# A minibinder against a cyanobacterial putative endonuclease domain

The binding site on this putative restriction endonuclease domain-containing protein from Cyanophyceae mixes hydrophobic side chains with carboxylates and exposed backbone. A partner must cover the greasy surface while compensating the polar groups for the water they lose. Here that partner is a helical minibinder of 64 residues. All structures, and every gain, loss or unchanged outcome, are computed rather than measured.

Target sequence: MSVQLSPHKFTVDDYGKMAEIGVLKAGDRVELIRGEIIEMSPIGTRHAATVARLINLFINRLGNRAIAWPQNSIQLGNNSQPQPDVTLLQPRDDFYATQHPQPQDIFLLVEVADTTLEGDRTIKIPLYAEHHIPEVWLVNLPENCLQVYRQPTATGYQIISQFYPGDTLSLQTFPDITINVNQILGTPPGV

Starting binder: MSSRELVDEMLGIFLQLKERIGSKTDDEIFEVMKKYLEEIKNLNISDERFERLRREVEEELARR

Here is the predicted structure of the unmutated complex.
Amino acid sequence: MSVQLSPHKFTVDDYGKMAEIGVLKAGDRVELIRGEIIEMSPIGTRHAATVARLINLFINRLGNRAIAWPQNSIQLGNNSQPQPDVTLLQPRDDFYATQHPQPQDIFLLVEVADTTLEGDRTIKIPLYAEHHIPEVWLVNLPENCLQVYRQPTATGYQIISQFYPGDTLSLQTFPDITINVNQILGTPPGV
Amino acid sequence: MSSRELVDEMLGIFLQLKERIGSKTDDEIFEVMKKYLEEIKNLNISDERFERLRREVEEELARR
């Protein structure tokens, strides 16, 4: 007779202790999503280049108006600790040395999708909306476009826009900063 | 926590970790689980008892 199973739900606190005592080894590229410890996909060269372009762009345009937080954890409630590709954070003297960034610290969260697009759309974007992350970008490398999510609610983002090479957009929190999408996407492989 | 309840908890943890962390072997997952239960959840489980519980989990997995 089979036993009915429910998935275990790890807390951020227990997840942090697991990392501290070495239960999660170096090289275990994982994140905590809705209580589940999930292995992240390897990062290819186009993905890494996109992250680098975003970091250079944000540092050059924003300076000390925000902290650019590349590929580092944020905390969303008690059961999620994702590792977004880039996050723009409210400036803080200790650069978050004593605690993970929280939703109220976040101006913008960017995910770069090469092979993980559906997971990002169906799992992470709704999670970010539930925690009221004010603006999320999904850089869709396969389709060579930028998807922008604004106005979070408990059931998702109310405004979803799509931008293509040649288009421009402004940051919601920094409307004086206008970005050409080409600065993010660069040149696709084989172009 | 009863042995039945603990087996059910271990089954849930095992299935999640096996599905979500594909780079880990079954032995590695059970080692993660043992340390988690002992050191983080503060359950005092002897090595002998853990091995009995592991066998029960493995039997349940074989039924699936």
């Amino acid at each position: 007779m089979s036993v009915q199973l429910s998935p275990h739900k790890f807390t951020v606190d227990d997840y942090g202790k697991m990392a501290e005592i070495g239960v999660l080894k170096a090289g275990d590229r994982v994140e905590l999503i809705r209580g589940e410890i999930i292995e992240m996909s390897p990062i290819g060269t186009r993905h890494a280049a996109t992250v680098a372009r975003l970091i250079n762009l944000f540092i050059n345009r924003l300076g000390n108006r925000a902290i650019a937080w590349p590929q580092n954890s944020i905390q969303l409630g008690n059961n999620s600790q994702p590792q977004p590709d880039v996050t723009l954070l409210q400036p803080r003297d200790d650069f978050y040395a004593t605690q993970h960034p929280q939703p109220q610290d976040i101006f913008l969260l960017v995910e770069v999708a090469d092979t993980t697009l559906e997971g990002d759309r169906t799992i992470k974007i709704p999670l970010y909306a539930e925690h009221h992350i004010p603006e999320v970008w999904l850089v869709n490398l396969p389709e060579n476009c930028l998807q922008v999510y604004r106005q979070p609610t408990a059931t998702g983002y109310q405004i979803i826009s799509q931008f293509y090479p040649g288009d421009t957009l402004s940051l919601q929190t920094f409307p004086d900063i206008t970005i050409n999408v080409n600065q993010i996407l660069g040149t696709p492989p084989g172009v | 926590m009863s042995s039945r309840e603990l087996v059910d908890e271990m089954l849930g943890i095992f299935l999640q970790l096996k599905e979500r962390i594909g780079s880990k072997t079954d032995d590695e997952i059970f080692e993660v689980m043992k340390k988690y239960l002992e050191e983080i959840k503060n359950l005092n489980i002897s090595d002998e008892r853990f091995e009995r519980l592991r066998r029960e989990v493995e039997e349940e997995l074989a039924r699936r």

Substitutions are always in the binder. Each mutant is compared with the parent sequence, the best design at that point.

1. Tyrosine goes in place of Lys41, on the second helix, and leucine in place of Glu60, on the third. The lysine forms a salt bridge with target Asp14, while the glutamate has no lasting contact. The mutant is expected to be a weaker binder. Tyr41 only grazes target His8 and Leu60 finds no partner, so the lost charge pair is a plausible cause, though neither substitution is tested alone.

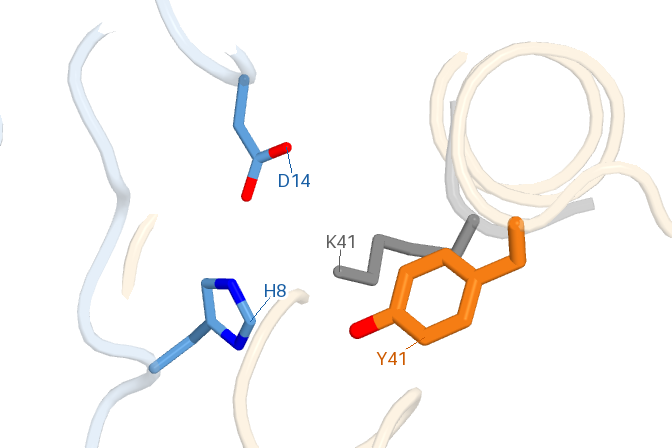
Tyrosine in place of Lys41 near target His8 and Asp14, with the old side chain gray, the new one orange and target residues blue. In every panel, a dashed line is a polar contact in that particular model; some don't hold up in repeat predictions, and the text doesn't count them.

2. The second helix receives arginine in place of Lys35, which rests against target Val23, and asparagine in place of Glu38, which does not engage the target. By the model, this mutant is far more likely to bind, and it becomes the parent sequence. Arg35 keeps the Val23 contact and adds a hydrogen bond to the backbone of target Ile21, while Asn38 stays free. The guanidinium group may suit this target loop, but removing a negative charge could also help against an acidic site.

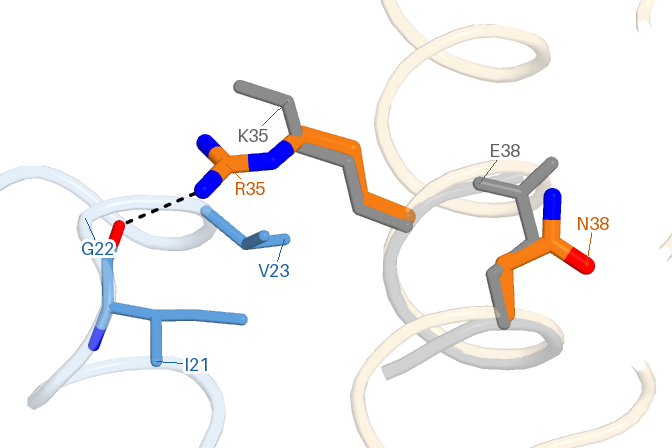
Arginine in place of Lys35 and asparagine in place of Glu38, with target Ile21, Gly22 and Val23.

3. The first helix takes asparagine in place of Gln16 and isoleucine in place of Arg20. Gln16 hydrogen-bonds to the backbone of target His8 and touches Glu36. Arg20 forms a salt bridge with target Glu36, lies against Ile38 and bonds backbone to backbone with Glu39. A much weaker binder is expected. Asn16 touches only target Phe10, and Ile20 meets target Ile37, Ile38 and Glu39 without the polar bonds. Lost hydrogen bonding at either position may be responsible.

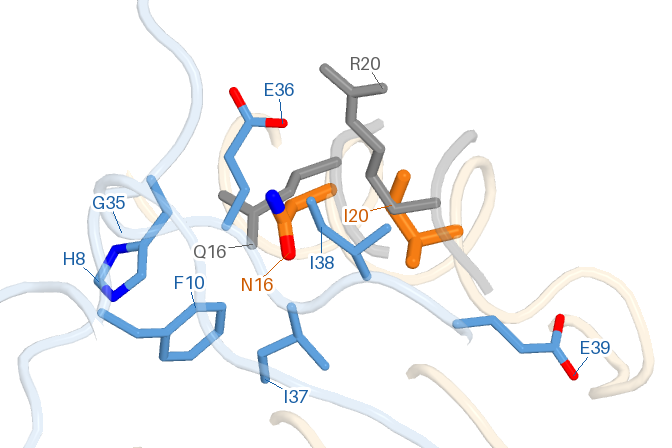
Asparagine in place of Gln16 and isoleucine in place of Arg20, with target His8, Phe10 and Gly35 through Glu39.

4. Histidine in place of Leu17 alters a first-helix residue that touches target Phe10 and Ile37, and phenylalanine in place of Arg20 alters the partner of target Glu36. The model makes this mutant much less likely to bind. His17 retains only the Phe10 contact, while Phe20 keeps the backbone bond but cannot form the salt bridge. A polar imidazole probably fits the hydrophobic patch poorly, although the bulk of Phe20 may also count.

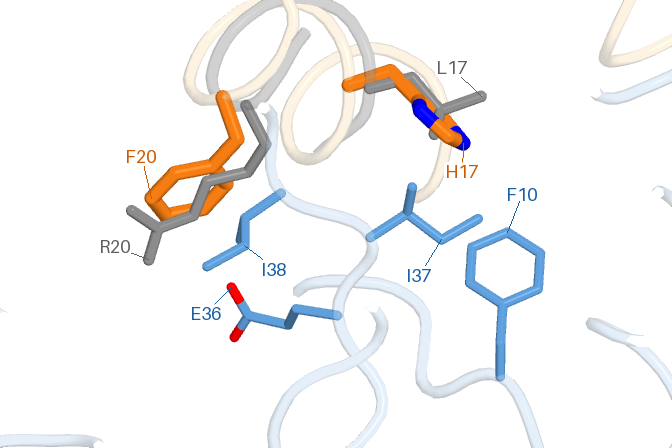
Histidine in place of Leu17 and phenylalanine in place of Arg20, with target Phe10, Glu36, Ile37 and Ile38.

5. The sole substitution is threonine in place of Gln16, whose amide reaches the backbone of target His8 while the side chain leans on Glu36. The result is expected to be a far weaker binder. Thr16 makes the same contacts, so they do not explain the drop. The short, β-branched side chain may be less comfortable in a helix.

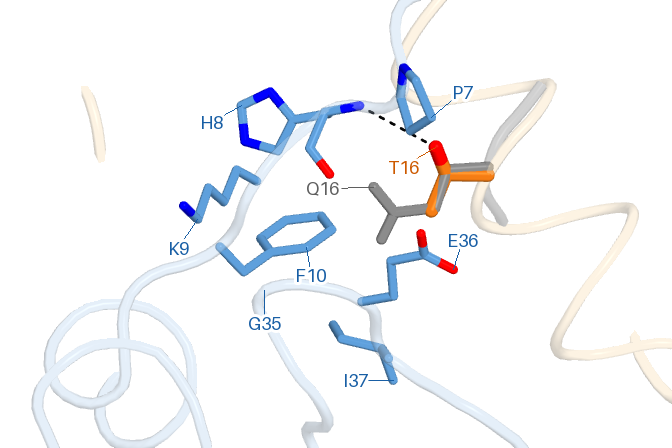
Threonine in place of Gln16, with target Pro7 through Phe10 and Gly35 through Ile37.

6. Asparagine in place of Gln16 returns, now with tryptophan in place of Tyr36. From the second helix, the tyrosine hydrogen-bonds to target His8 and nestles among His8, Phe10, Asp14 and Met18. Binding is far less likely, by the model. Asn16 bonds to the backbone of target His8, Gly35 and Ile37, while Trp36 keeps the tyrosine's neighbors without its hydrogen bond. The added bonds evidently do not make up for a cost that could come from the shorter amide, the larger ring or both.

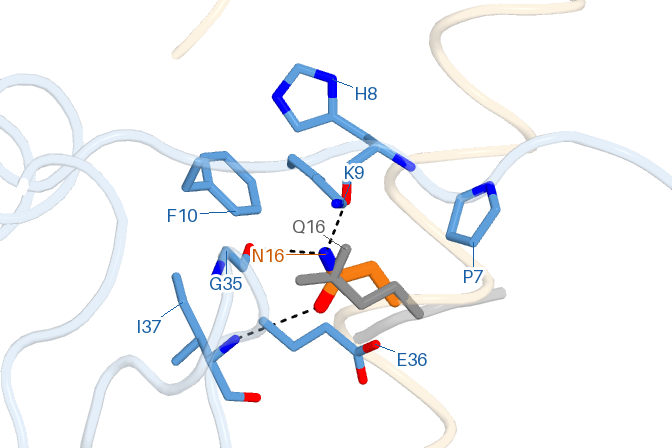
Asparagine in place of Gln16, with target His8, Phe10, Gly35, Glu36 and Ile37.

7. This mutant has leucine in place of Glu9, a first-helix residue hydrogen-bonded to target His8, and isoleucine in place of Val32, a second-helix residue touching target Val23. It is expected to be a stronger binder, and both substitutions pass into the parent sequence. Leu9 merely brushes His8, and Ile32 still touches Val23. The contacts show no clear gain, but isoleucine may cover the valine more fully, or leucine may be cheaper to strip of water than glutamate.

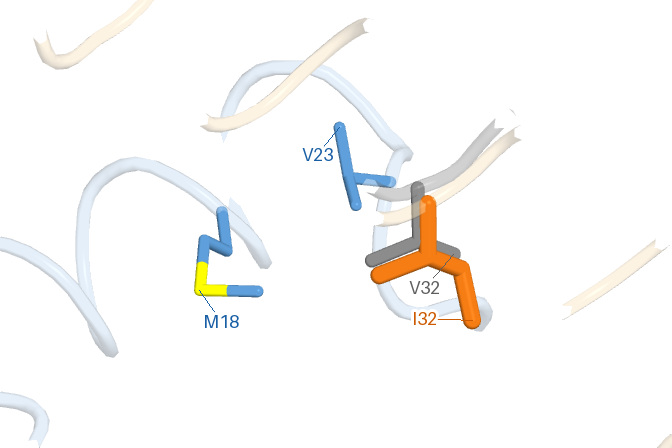
Isoleucine in place of Val32, with target Met18 and Val23.

8. Lysine is put in place of Ile13, which sits on the first helix against target His8. By the model, the mutant is much less likely to bind. Lys13 hydrogen-bonds to the backbone of target Ser6, Pro7 and Lys9 and touches Pro7 and Phe10. Elsewhere, binder Leu11, Tyr36 and Ile40 lose their packing against target Leu5, His8 and Asp14, respectively. Accommodating a charge here seems to disturb the surrounding fit.

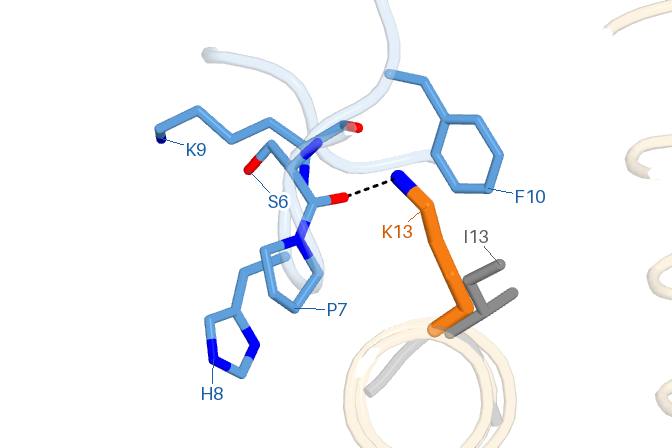
Lysine in place of Ile13, with target Ser6 through Phe10.

9. Proline in place of Ile21 comes with lysine in place of Tyr36. The isoleucine, in the loop after the first helix, touches target Ile37 and Glu39, and the tyrosine covers the patch around target Phe10 and Met18. This mutant is far less likely to bind, by the model. No reliable arrangement of the complex emerges, so new contacts cannot be assigned. Proline may distort the loop, and lysine may be a poor substitute for a ring on a hydrophobic surface.

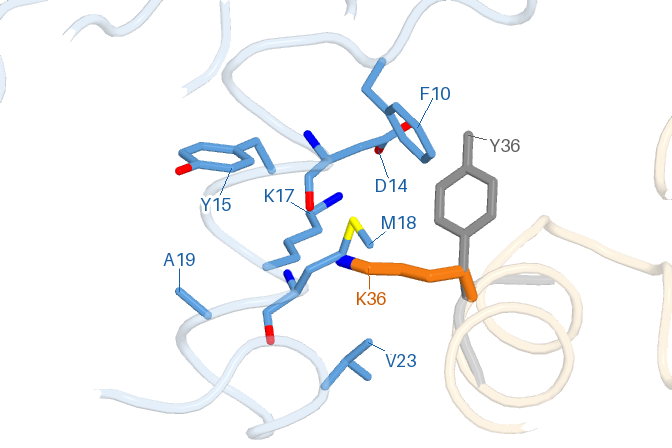
Lysine in place of Tyr36, with the mutant overlaid on the parent's pose near target Phe10, Asp14 and Met18.

10. Alanine in place of Arg20 and lysine in place of Ile21 change neighbors that together contact the target strand from Glu36 to Glu39. The expectation is a much weaker binder. Both new residues only skim the strand, and binder Ser23 loses its hydrogen bonds to target Glu39. The loop appears to loosen, though the effect cannot be assigned to either substitution alone.

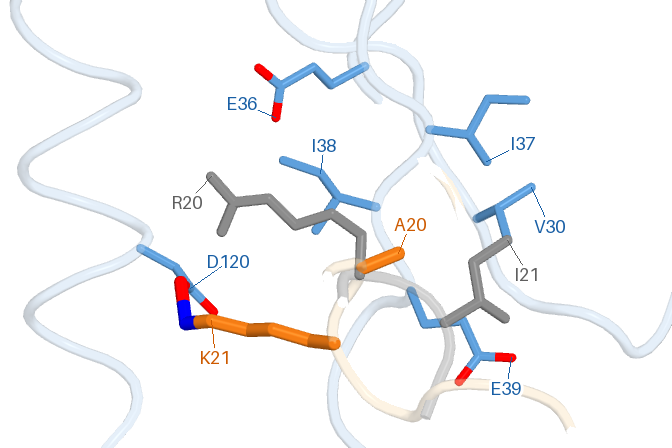
Alanine in place of Arg20 and lysine in place of Ile21, with target Val30 and Glu36 through Glu39.

11. Glycine in place of Arg20 removes the side chain that pairs with target Glu36 and lies along Ile38. The mutant is more likely to bind, by the model, and serves as the new parent sequence. Gly20 keeps the backbone bond to target Glu39. Binder Gln16 gains packing against target Ile37, while binder Gly22 loses its bond to target Glu39. The salt bridge is thus dispensable, and glycine's conformational freedom may let the end of the helix settle against the strand.

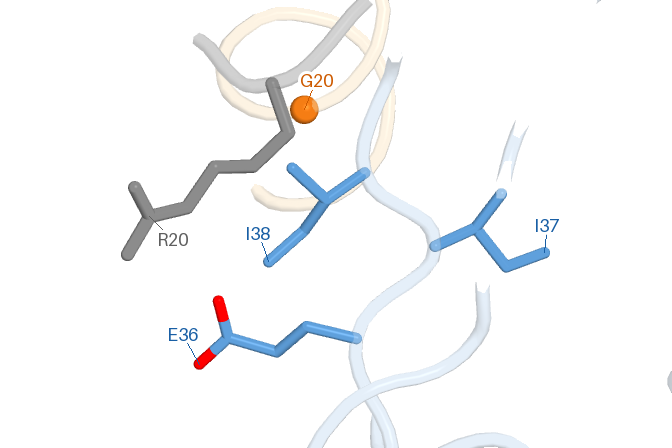
Glycine in place of Arg20, with target Glu36, Ile37 and Ile38.

12. Next comes tyrosine in place of Gly20, whose contact is the backbone bond to target Glu39. A far weaker binder is expected. The ring lies against target Ile38 and binder Gly22 regains its hydrogen bond, but the backbone pairing at position 20 disappears. Side-chain packing seems a poor exchange for the close approach that glycine allows.

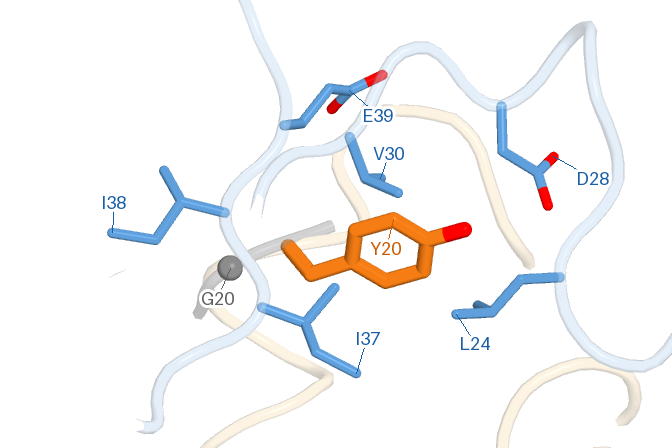
Tyrosine in place of Gly20, with target Asp28, Val30 and Ile37 through Glu39.

13. Isoleucine stands in place of Tyr36, which in this parent hydrogen-bonds to target His8 and Asp14 and touches Phe10, Asp14 and Met18. The model finds binding much less likely. It gives no dependable placement of the binder. Since this substitution is made alone, it suggests that hydrophobicity is insufficient here and that the flat ring, its hydroxyl or both are needed.

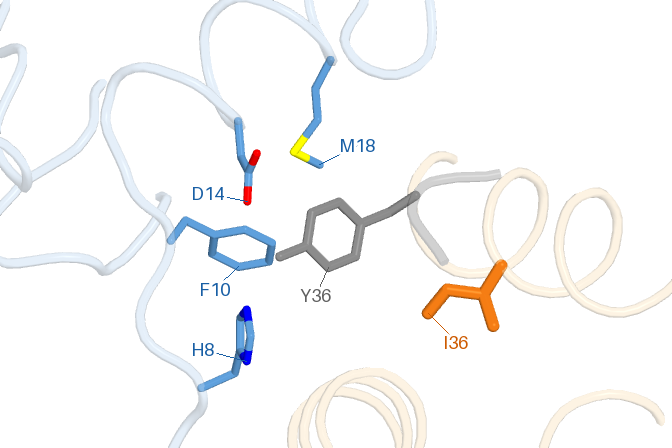
Isoleucine in place of Tyr36, with the mutant overlaid on the parent's pose near target His8, Phe10, Asp14 and Met18.

14. Serine in place of Ile13 changes a contact with target His8, and asparagine in place of Gly20 changes the backbone partner of target Glu39. This mutant is expected to be a weaker binder. Ser13 hardly reaches His8, and binder Gly12 loses its backbone bond to that residue. Asn20 keeps the backbone pairing, hydrogen-bonds to target Glu36 and touches Ile38. Reduced packing at position 13, or reduced flexibility at 20, may outweigh those additions.

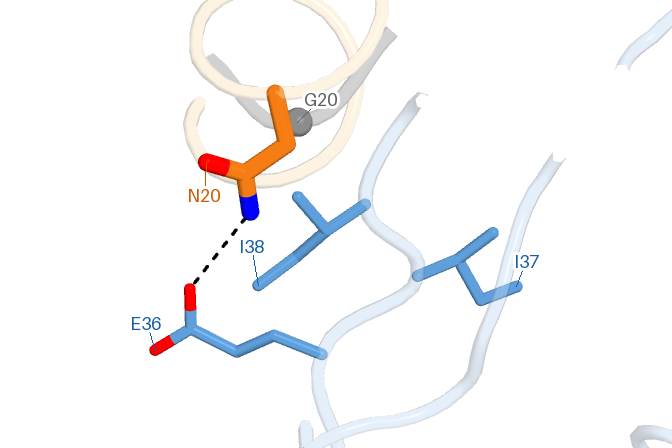
Asparagine in place of Gly20, with target Glu36, Ile37 and Ile38.

15. The binder's loop takes leucine in place of Ile21, which now touches target Val30, Ile37 and Glu39. By the model, the mutant is about as likely to bind, and the parent sequence is retained. Leu21 touches only Glu39, while binder Gly22 regains its bond to the same residue. The position apparently tolerates an aliphatic side chain of another shape.

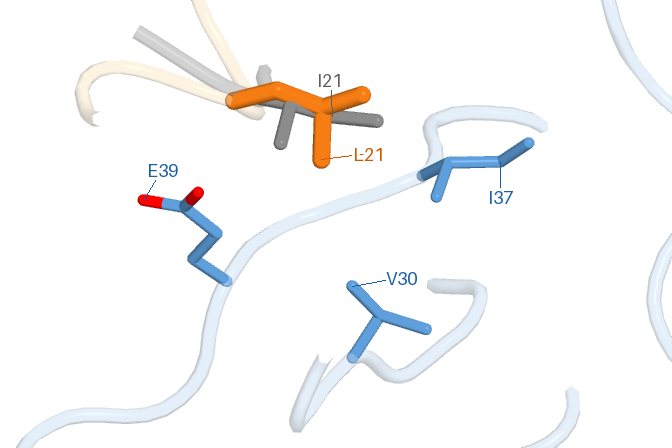
Leucine in place of binder Ile21, with target Val30, Ile37 and Glu39.

16. Alanine goes in place of Gly12, a first-helix residue paired through its backbone with target His8, and leucine in place of the terminal Arg64, which bonds to the backbone of target Val3. Expected binding strength is essentially unchanged, and neither substitution is kept. Ala12 rests against His8 without the backbone bond, and Leu64 has no persistent partner. The lost bonds may be minor, or offset by the new packing.

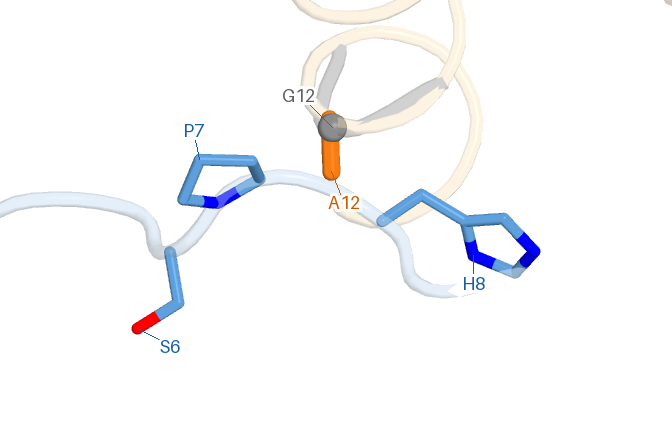
Alanine in place of Gly12, with target Ser6, Pro7 and His8.

17. Tryptophan in place of Asp8, a first-helix residue without a regular contact, accompanies asparagine in place of Ile21, the loop residue against target Val30, Ile37 and Glu39. The mutant is less likely to bind, by the model. Trp8 reaches target Val3 and Leu5. Asn21 bonds to the backbone of target Ile37 but no longer packs against it or Val30. Leucine gives up the same packing without penalty, so the cost may lie in asparagine's polarity or in the tryptophan.

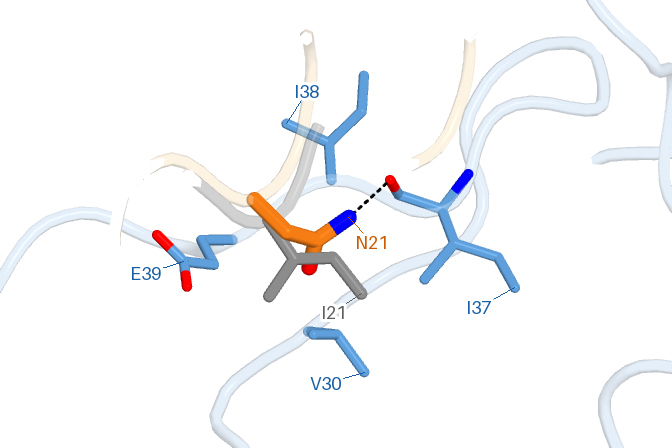
Asparagine in place of binder Ile21, with target Val30, Ile37, Ile38 and Glu39.

The best design overall is mutant 11, which differs from the start by Leu9, Gly20, Ile32, Arg35 and Asn38 and is expected to be a far stronger binder, with a confidently predicted interface.

Final binder: MSSRELVDLMLGIFLQLKEGIGSKTDDEIFEIMKRYLNEIKNLNISDERFERLRREVEEELARR

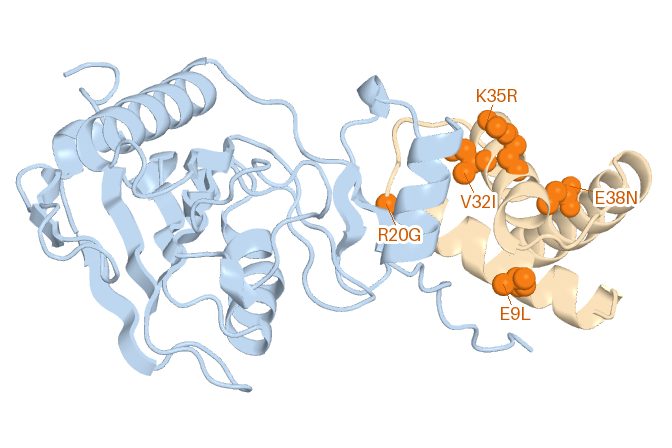
The whole final complex, with the target pale blue, the binder pale orange and side chains that differ from the start as orange spheres.

The predictions favor a binder that covers the target's hydrophobic patches and hydrogen-bonds to the backbone beside them. On the first helix, they favor glutamine at 16, reaching the backbone of target Ile37, with aliphatic side chains at 13, against target His8, and probably at 17, against Phe10 and Ile37. Glycine does best at 20, pairing with the backbone of target Glu39, followed by isoleucine or leucine at 21. On the second helix, they favor tyrosine at 36, among target His8, Phe10, Asp14 and Met18. Support for binder Ile32 and Arg35 near target Val23, and for Lys41 opposite target Asp14, comes only from paired substitutions.

The predictions disfavor lysine at 13, threonine at 16, tyrosine at 20 and isoleucine at 36, and, less certainly, asparagine at 16 and polar residues at 17 or 21. Additional hydrogen bonds are no guarantee of a predicted gain, particularly when they come at the expense of existing packing.